Minibinder design notes: a cyanobacterial phage tail assembly protein

The target was a phage tail assembly protein from Cyanobacteriota.

Target sequence: MDDSMGFAFVLPKGLVDEGGKVHREGVMRFATAKDEIIGDRHPNVFDYPDYRALVMLSRTIEQLGTLPSVTPEALENLFLVDLDYLLDLYNSINPAEAELVMLGE

Starting binder sequence: QDEVEEKIDYLYRRKWREYVRRYRRRKALAAGLLDDEDDEELIEAVELTEAELERIRRRVESQIRILAGFLYRRAAEAARQ

Predicted starting complex, target first:
Amino acid sequence: MDDSMGFAFVLPKGLVDEGGKVHREGVMRFATAKDEIIGDRHPNVFDYPDYRALVMLSRTIEQLGTLPSVTPEALENLFLVDLDYLLDLYNSINPAEAELVMLGE
Amino acid sequence: QDEVEEKIDYLYRRKWREYVRRYRRRKALAAGLLDDEDDEELIEAVELTEAELERIRRRVESQIRILAGFLYRRAAEAARQ
């Protein structure tokens, strides 16, 4: 999956880590049913339903620069333009049945 | 507060333009109107039904809600410092 089915991307600005290093290039995979369950049950989602988006991104981004792990907490440091970009990419890869961008429709 | 709302309004308008163009482009492709290159005049000329516009609106609003929540959380954290 991650070898041939990953979707390469480049962030508009890049995620700045705790050491000040900028991470721009990454790979996103398809979300699975397990990912959806983990997203729904994440502790921060109970009080902040929109946090689910960060959890799903953290689950499906397999690689972002040289980050040792992609966590929801790390993604909280995204520039807004980068978050917007990743949300668009995620939704294009994992469309809901009623999505306007679904194939052929 | 006003700055956050202005940024959200800007994001909304930008996303609306992007999603409308994206949908028009896909509709034009499905109709066989585009070759290997985008033709902006043809894309802009594609008519969208009320139902299609409503679906685009729902998608834009959903994404903007997420981005807005993110912005408000950052503003609240900055105010506590």
């Amino acid at each position: 999956m991650d070898d041939s089915m990953g979707f390469a991307f480049v962030l508009p600005k890049g995620l700045v880590d705790e050491g000040g290093k900028v991470h721009r290039e990454g790979v996103m995979r398809f979300a699975t049913a397990k990912d959806e369950i983990i997203g729904d049950r994440h502790p921060n989602v109970f009080d902040y339903p929109d946090y689910r988006a960060l959890v799903m991104l953290s689950r499906t981004i397999e690689q972002l620069g040289t980050l040792p792990s992609v966590t929801p907490e790390a993604l909280e440091n995204l520039f807004l333009v980068d978050l917007d970009y990743l949300l668009d990419l995620y939704n294009s890869i994992n469309p809901a049945e009623a999505e306007l961008v679904m194939l052929g429709e | 507060q006003d700055e956050v709302e202005e940024k959200i309004d800007y994001l909304y308008r930008r996303k609306w333009r992007e999603y409308v163009r994206r949908y028009r482009r896909r509709k034009a492709l499905a109709a066989g109107l585009l070759d290997d290159e985008d033709d902006e005049e043809l894309i802009e000329a594609v008519e969208l039904t009320e139902a299609e516009l409503e679906r685009i609106r729902r998608r834009v609003e959903s994404q903007i809600r997420i981005l807005a929540g993110f912005l408000y959380r950052r503003a609240a954290e900055a105010a506590r410092q």

All structures and binding outcomes described here were predicted by computation, and none was measured.

Design 1. The swaps L11I and F70V ranked far lower than the starting binder, which remained the template, the best design so far. In the template, Phe70 on binder helix 3 lay against target Glu76, Leu80 and Leu83, while Leu11 on helix 1 grazed target Leu80. The variant could not be placed reliably on the target. Valine may have covered too little of this largely hydrophobic patch, but its effect could not be separated from that of L11I.

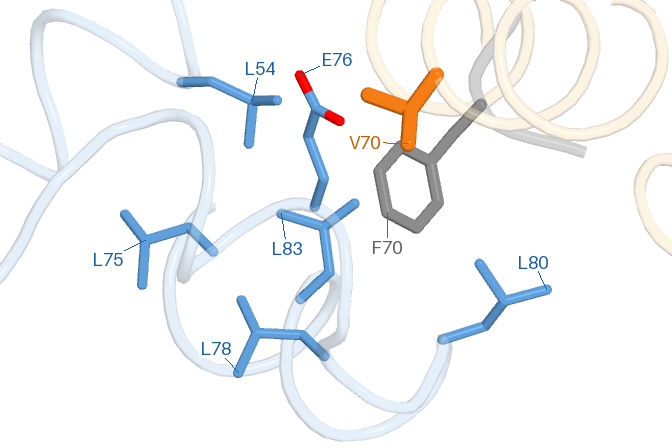
F70V, with the old side chain in gray, the new one in orange, and target residues including Glu76, Leu80 and Leu83 in blue. In every panel, a dashed line is a polar contact in that particular model; the text follows the consensus of the predictions, so the two can differ.

Design 2. With R59M and L71Y, both on helix 3, the design came out far behind in the prediction and was dropped. Binder Arg59 had formed a salt bridge with target Glu99, and binder Leu71 had rested on target Leu80. Methionine could not supply the charge, and tyrosine brought a bulky, polar-tipped ring to an aliphatic contact. Either could have hurt, and no dependable complex emerged to show which.

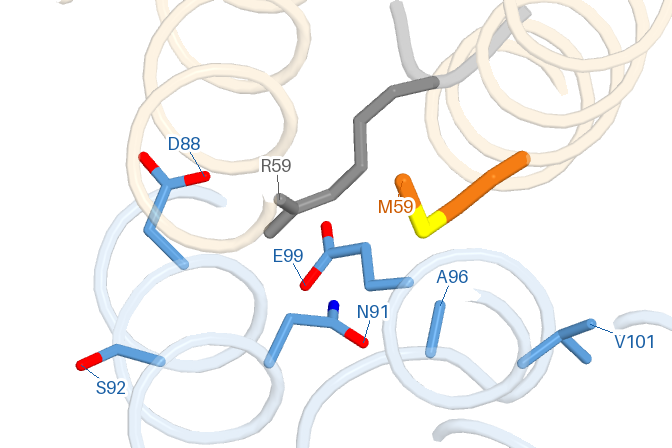
R59M, shown with target Asp88, Asn91 and Glu99.

Design 3. Q63R and F70M together ranked higher, and this design became the template. On helix 3, Gln63 had hydrogen-bonded to target Asp84 and Asp88. Arg63 made salt bridges to both, while keeping the contact with target Leu87 and the hydrogen bond to the Asp84 backbone. The flexible Met70 retained the ring's contacts with target Glu76, Leu80 and Leu83 and also reached Leu54. Better charge pairing, a closer hydrophobic fit or both seemed to outweigh two losses: the hydrogen bond from binder Tyr19 to target Asp88, and the contact of binder Ile66 with target Asp50.

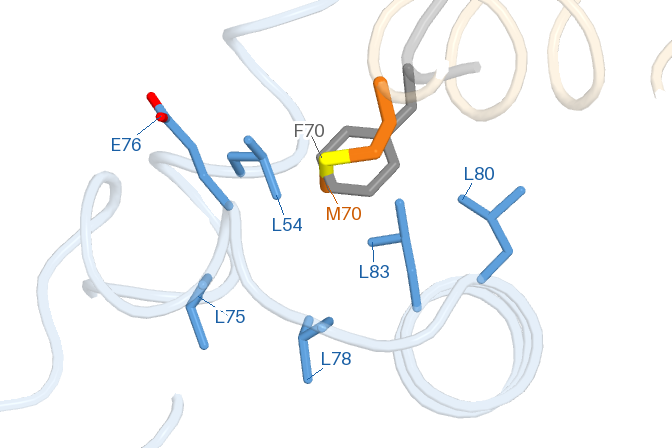
F70M among target Leu54, Glu76, Leu80 and Leu83.

Design 4. Combining Y23R with R63M put the design far behind the template, and neither swap was kept. Tyr23 on helix 1 had leaned on target Met102 and hydrogen-bonded to its backbone, while binder Arg63 had bridged target Asp84 and Asp88. The variant's placement was uncertain. Leaving two neighboring carboxylates facing a nonpolar methionine was a plausible cause, although losing the tyrosine may also have mattered.

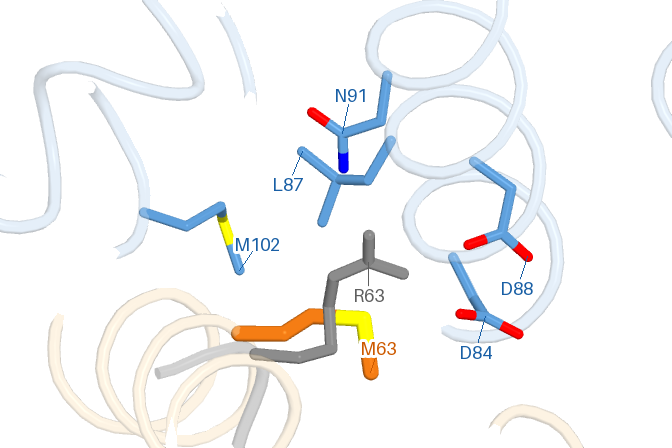
R63M beside target Asp84, Leu87 and Asp88.

Design 5. Y19F and I56V came out ahead in the prediction, and both were carried forward. On helix 1, Phe19 only brushed target Asp88, as Tyr19 had in the template, so removing the hydroxyl cost no hydrogen bond to the target. On helix 3, Ile56 had made a faint contact with target Met102, which the shorter Val56 lacked. These small differences did not explain the gain.

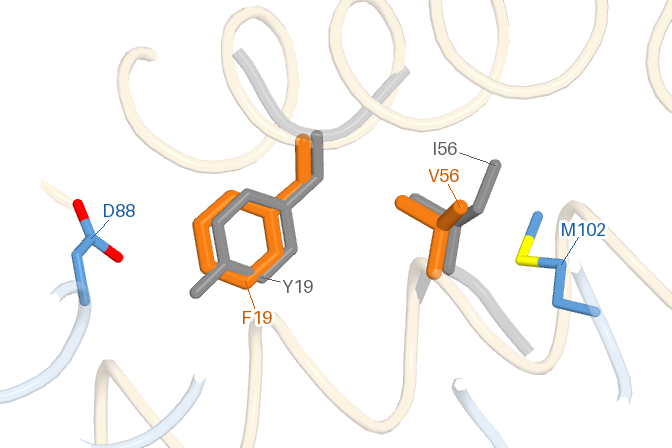
Y19F and I56V, with target Asp88 and Met102.

Design 6. A design carrying Q1S, Y23M, A30R and Y72R ranked higher and took over as the template. Binder positions 1, at the N-terminus, and 72, on helix 3, had no lasting target contact before or after. On helix 1, Met23 gave up the tyrosine's contact with target Met102, and Lys15 stopped packing against target Asp84, though their salt bridge remained. Binder Arg30 just reached target Glu105, which alanine had not. Added positive charge may have suited this acidic target, but no single swap could be credited.

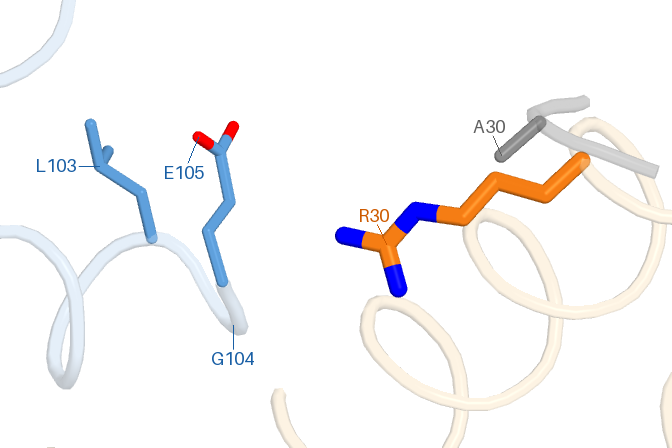
A30R near target Leu103, Gly104 and Glu105.

Design 7. The helix 3 swaps S62M and L71Y ranked far lower, leaving the template unchanged. Binder position 62 engaged the target with neither side chain, and Tyr71 sat on target Leu80 as leucine had. Elsewhere, binder Lys15 regained its packing against target Asp84, but binder Arg73 lost a salt bridge to target Asp50. Since L71Y was also in design 2, the larger ring was the likelier cause, perhaps by shifting how the helix lay on the target.

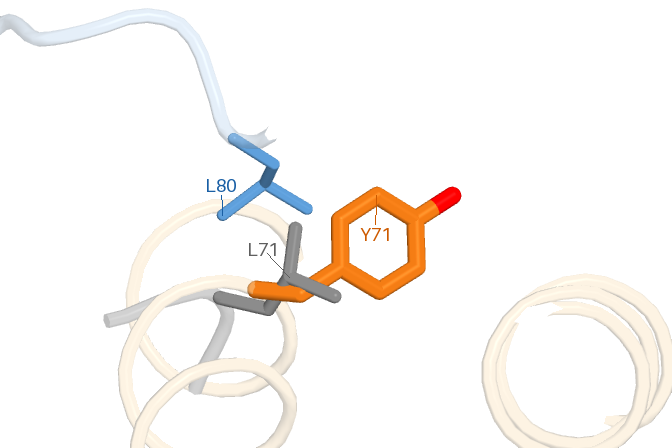
L71Y next to target Leu80.

Design 8. M23H paired with R63N fell far behind in the prediction and was discarded. The variant had no trustworthy bound arrangement. Binder Met23 had no stable target contact to lose, whereas Arg63 had paired with target Asp84 and Asp88 and lain along Leu87. Asparagine, neutral and shorter than even the original glutamine, probably could not span that site. This agreed with design 4, though neither changed position 63 alone.

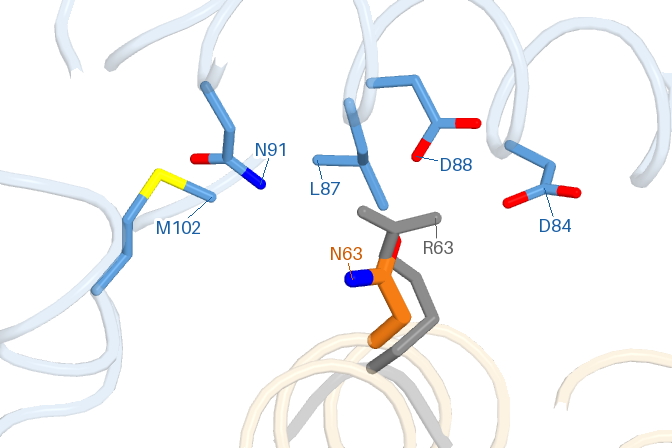
R63N with target Asp84, Leu87 and Asp88.

Design 9. D9A and L71V came out about level with the template, which was retained. Position 9 on helix 1 had no persistent target contact as either residue. Binder Val71 still met target Leu80, and binder Lys15 again packed against target Asp84. A smaller aliphatic side chain therefore appeared sufficient at position 71.

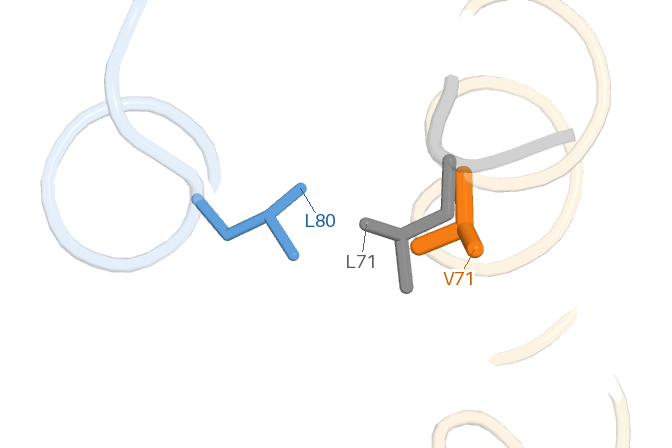
L71V beside target Leu80.

Design 10. Together, F19V, R59W, L71V and R73A ranked far lower and were not adopted. Binder position 19 had no regular target contact either way. Trp59 kept the arginine's contact with target Met102 and added Glu99, while binder Lys15 gained contacts with target Asp84 and Asp88, and binder Arg65 with target Asp50. Farther along helix 3, however, Ala73 lost the salt bridge to target Asp50, Val71 only skimmed target Leu80, and Met70 let go of target Leu83. The gains apparently could not offset the loosening of this end. As L71V had been tolerated in design 9, the other swaps or their combination were more likely responsible.

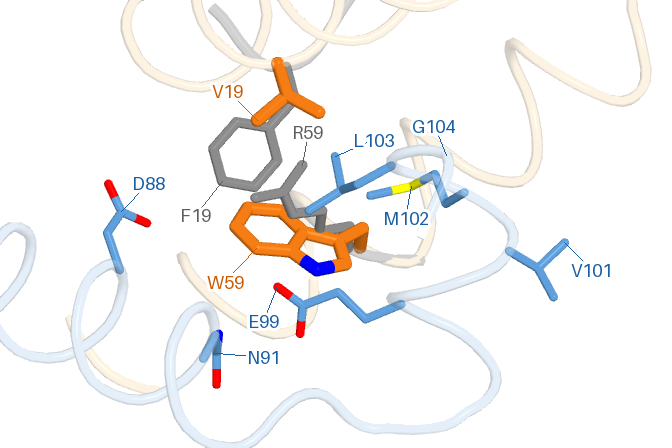
R59W and F19V, with target residues including Asp88, Glu99 and Met102.

Design 11. The ranking stayed about the same with R24L, R30A, M70V and L71I, so the template stood. On helix 1, position 24 remained out of steady contact and Ala30 lost a marginal touch on target Glu105. Binder Val70 held only target Leu83 of methionine's partners, while Ile71 still covered target Leu80. Binder Leu67 came away from target Asp84, but binder Arg73 added a salt bridge to target Glu76, which may have compensated. Valine at position 70 was thus tolerable in this setting, so its size alone could not account for design 1.

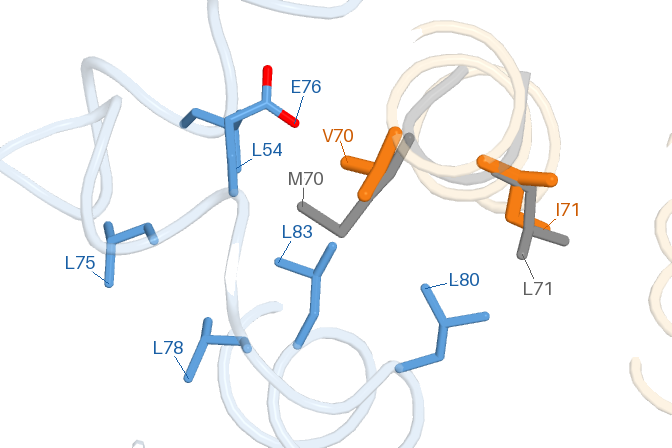
M70V and L71I, shown with target Leu54, Glu76, Leu80 and Leu83.

Design 12. K7F, R59T, I66Y and R73N left the design far behind the template, and all were dropped. Binder Lys7 on helix 1 had been at the edge of target Leu80. On helix 3, Arg59 had lain against target Met102, Ile66 against target Ala53 and Leu87, and Arg73 had paired with target Asp50. Tyrosine may have crowded the isoleucine's site, and asparagine could not form the salt bridge, but without a reliable model of the complex the cause stayed open.

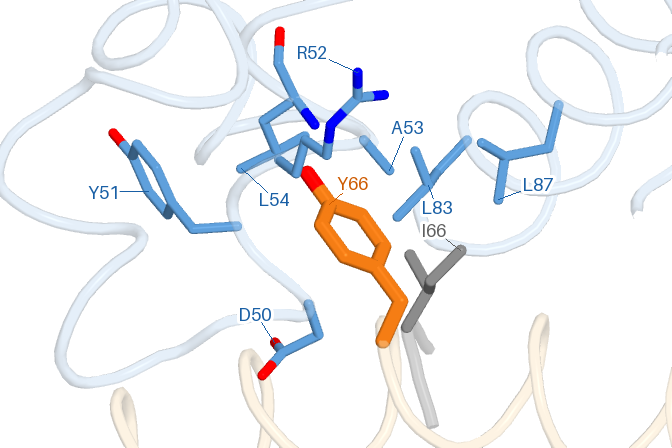
I66Y laid onto the template's pose, near target Asp50, Ala53 and Leu87.

Design 13. The design with R22M and M70A ranked lower and was set aside. Met22 on helix 1 lost the arginine's salt bridge to target Asp88. Binder Ala70 made only glancing contacts with target Asp50, Leu80 and Leu83, where methionine had nestled among Leu54, Glu76, Leu80 and Leu83. Binder Lys15 picked up packing against target Asp84. The decline could have reflected the missing charge pair, the underfilled hydrophobic patch or both.

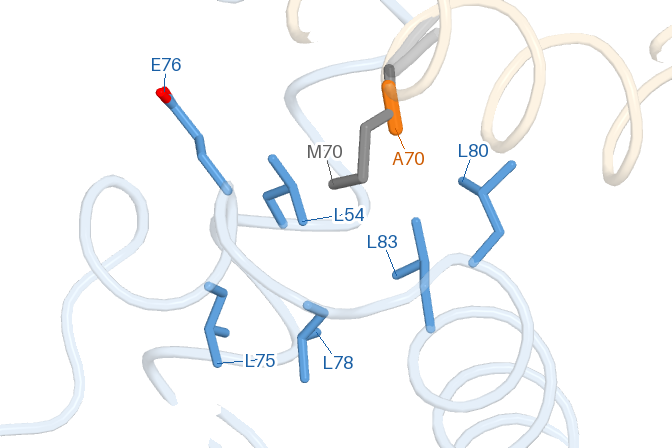
M70A among target Leu54, Glu76, Leu80 and Leu83.

Design 14. R26A and R65S roughly tied with the template and were not carried forward. Arg26 on helix 1 had lightly touched target Leu103, a contact that alanine lacked. Ser65 on helix 3 grazed target Asp50, as arginine had. These peripheral arginines seemed dispensable, suggesting that the placement of positive charge mattered more than its total.

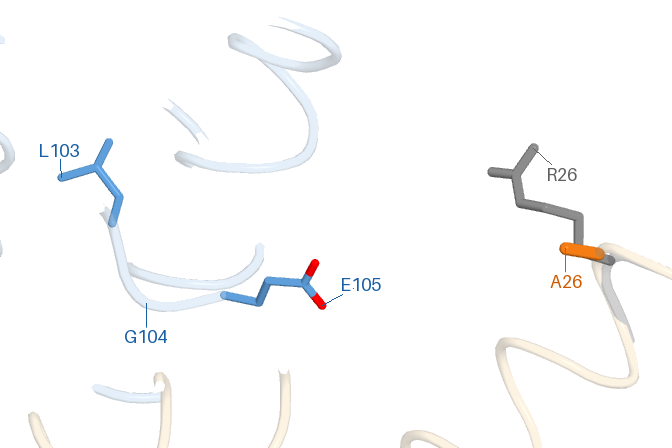
R26A near target Leu103, Gly104 and Glu105.

Design 15. With K15A, F19K, R58Y and R73Q, the design ranked far lower, and the template was kept. No convincing binding position was found. Binder Phe19 and Arg58 had not been in steady contact with the target, but Lys15 on helix 1 had paired with target Asp84, and Arg73 on helix 3 with target Asp50. Removing a salt bridge from each helix was the simplest explanation, although effects on the binder's own fold could not be excluded.

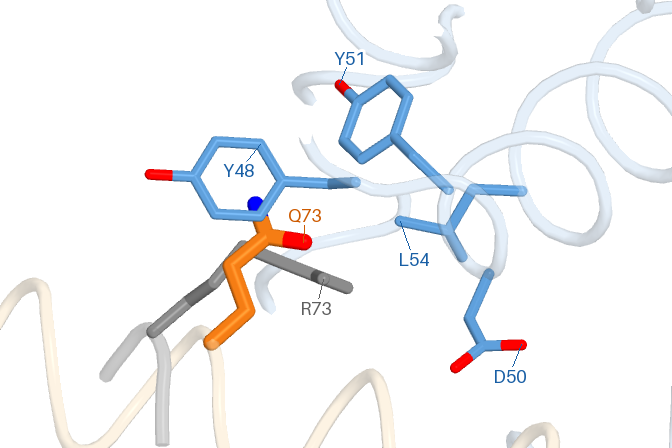
R73Q with target Tyr48, Asp50, Tyr51 and Leu54.

Design 16. L11V, M23N, R30N and I66M came out far behind in the prediction and were rejected. On helix 1, Val11 and Asn30 lost slight contacts with target Leu80 and Glu105, respectively, and position 23 stayed disengaged. Binder Met66 met target Ala53 and Leu87, as isoleucine had. Binder Arg73, though unchanged, traded its salt bridge with target Asp50 for one with Glu76, whereas in design 11 it had gained Glu76 without that loss. The broken Asp50 pairing may have contributed, but the contacts did not show which swap caused it.

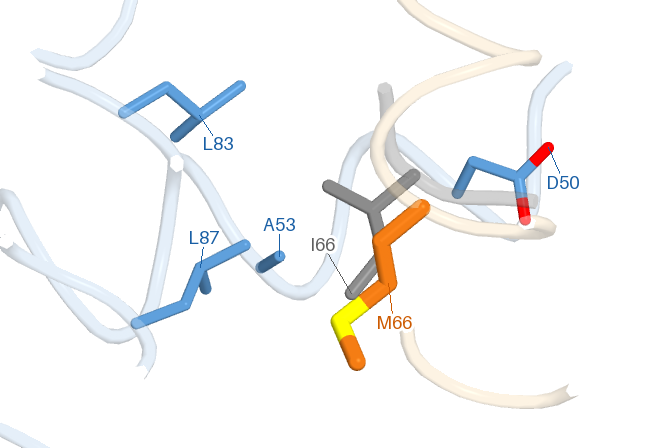
I66M beside target Asp50, Ala53, Leu83 and Leu87.

Design 6 was the best overall, ranking far higher than the starting binder, with a confidently predicted interface. It carried Q63R and F70M from design 3, Y19F and I56V from design 5, and its own Q1S, Y23M, A30R and Y72R.

Final binder sequence: SDEVEEKIDYLYRRKWREFVRRMRRRKALRAGLLDDEDDEELIEAVELTEAELERVRRRVESRIRILAGMLRRRAAEAARQ

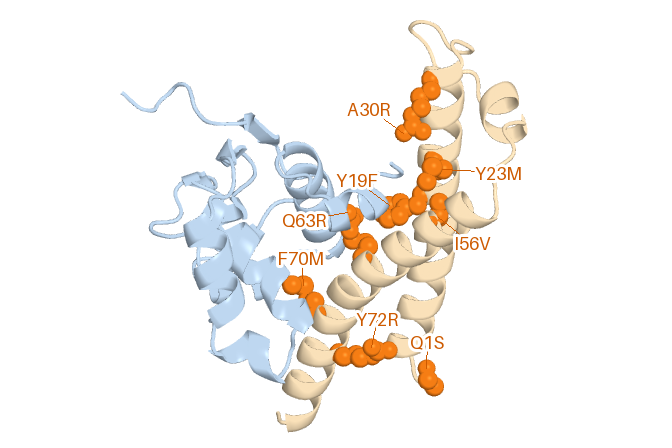
The final complex, with the target in pale blue, the binder in pale orange, and side chains that differ from the start as orange spheres.

Against this target, the predictions favored a hydrophobic stripe on binder helix 3: Ile66 on target Ala53 and Leu87, Leu67 on target Leu83 and Asp84, Met70 among target Leu54, Glu76, Leu80 and Leu83, and Leu71 on target Leu80. Methionine made the broadest contact at position 70, though valine was tolerated in one setting. Position 71 could accommodate leucine, isoleucine or valine.

Around that stripe they favored long, positively charged side chains facing the target's aspartates: binder Arg63 at Asp84 and Asp88, Lys15 at Asp84, Arg22 at Asp88, and Arg73 at Asp50. Binder Arg59 rested on target Met102, and binder Arg74 hydrogen-bonded to the backbone of target Glu76 and Leu78. Binder Glu18 remained close to the like charges of target Asp84 and Asp88, and no replacement was tested.

The predictions disfavored designs with methionine or asparagine at binder position 63, tyrosine at 71, tyrosine or methionine at 66, or alanine at 70, and every design that lost the bridge from binder Arg73 to target Asp50. Because swaps always came in groups, these were inferences, but together they pointed to medium-sized nonpolar side chains over the target's leucines, flanked by basic residues long enough to reach its aspartates.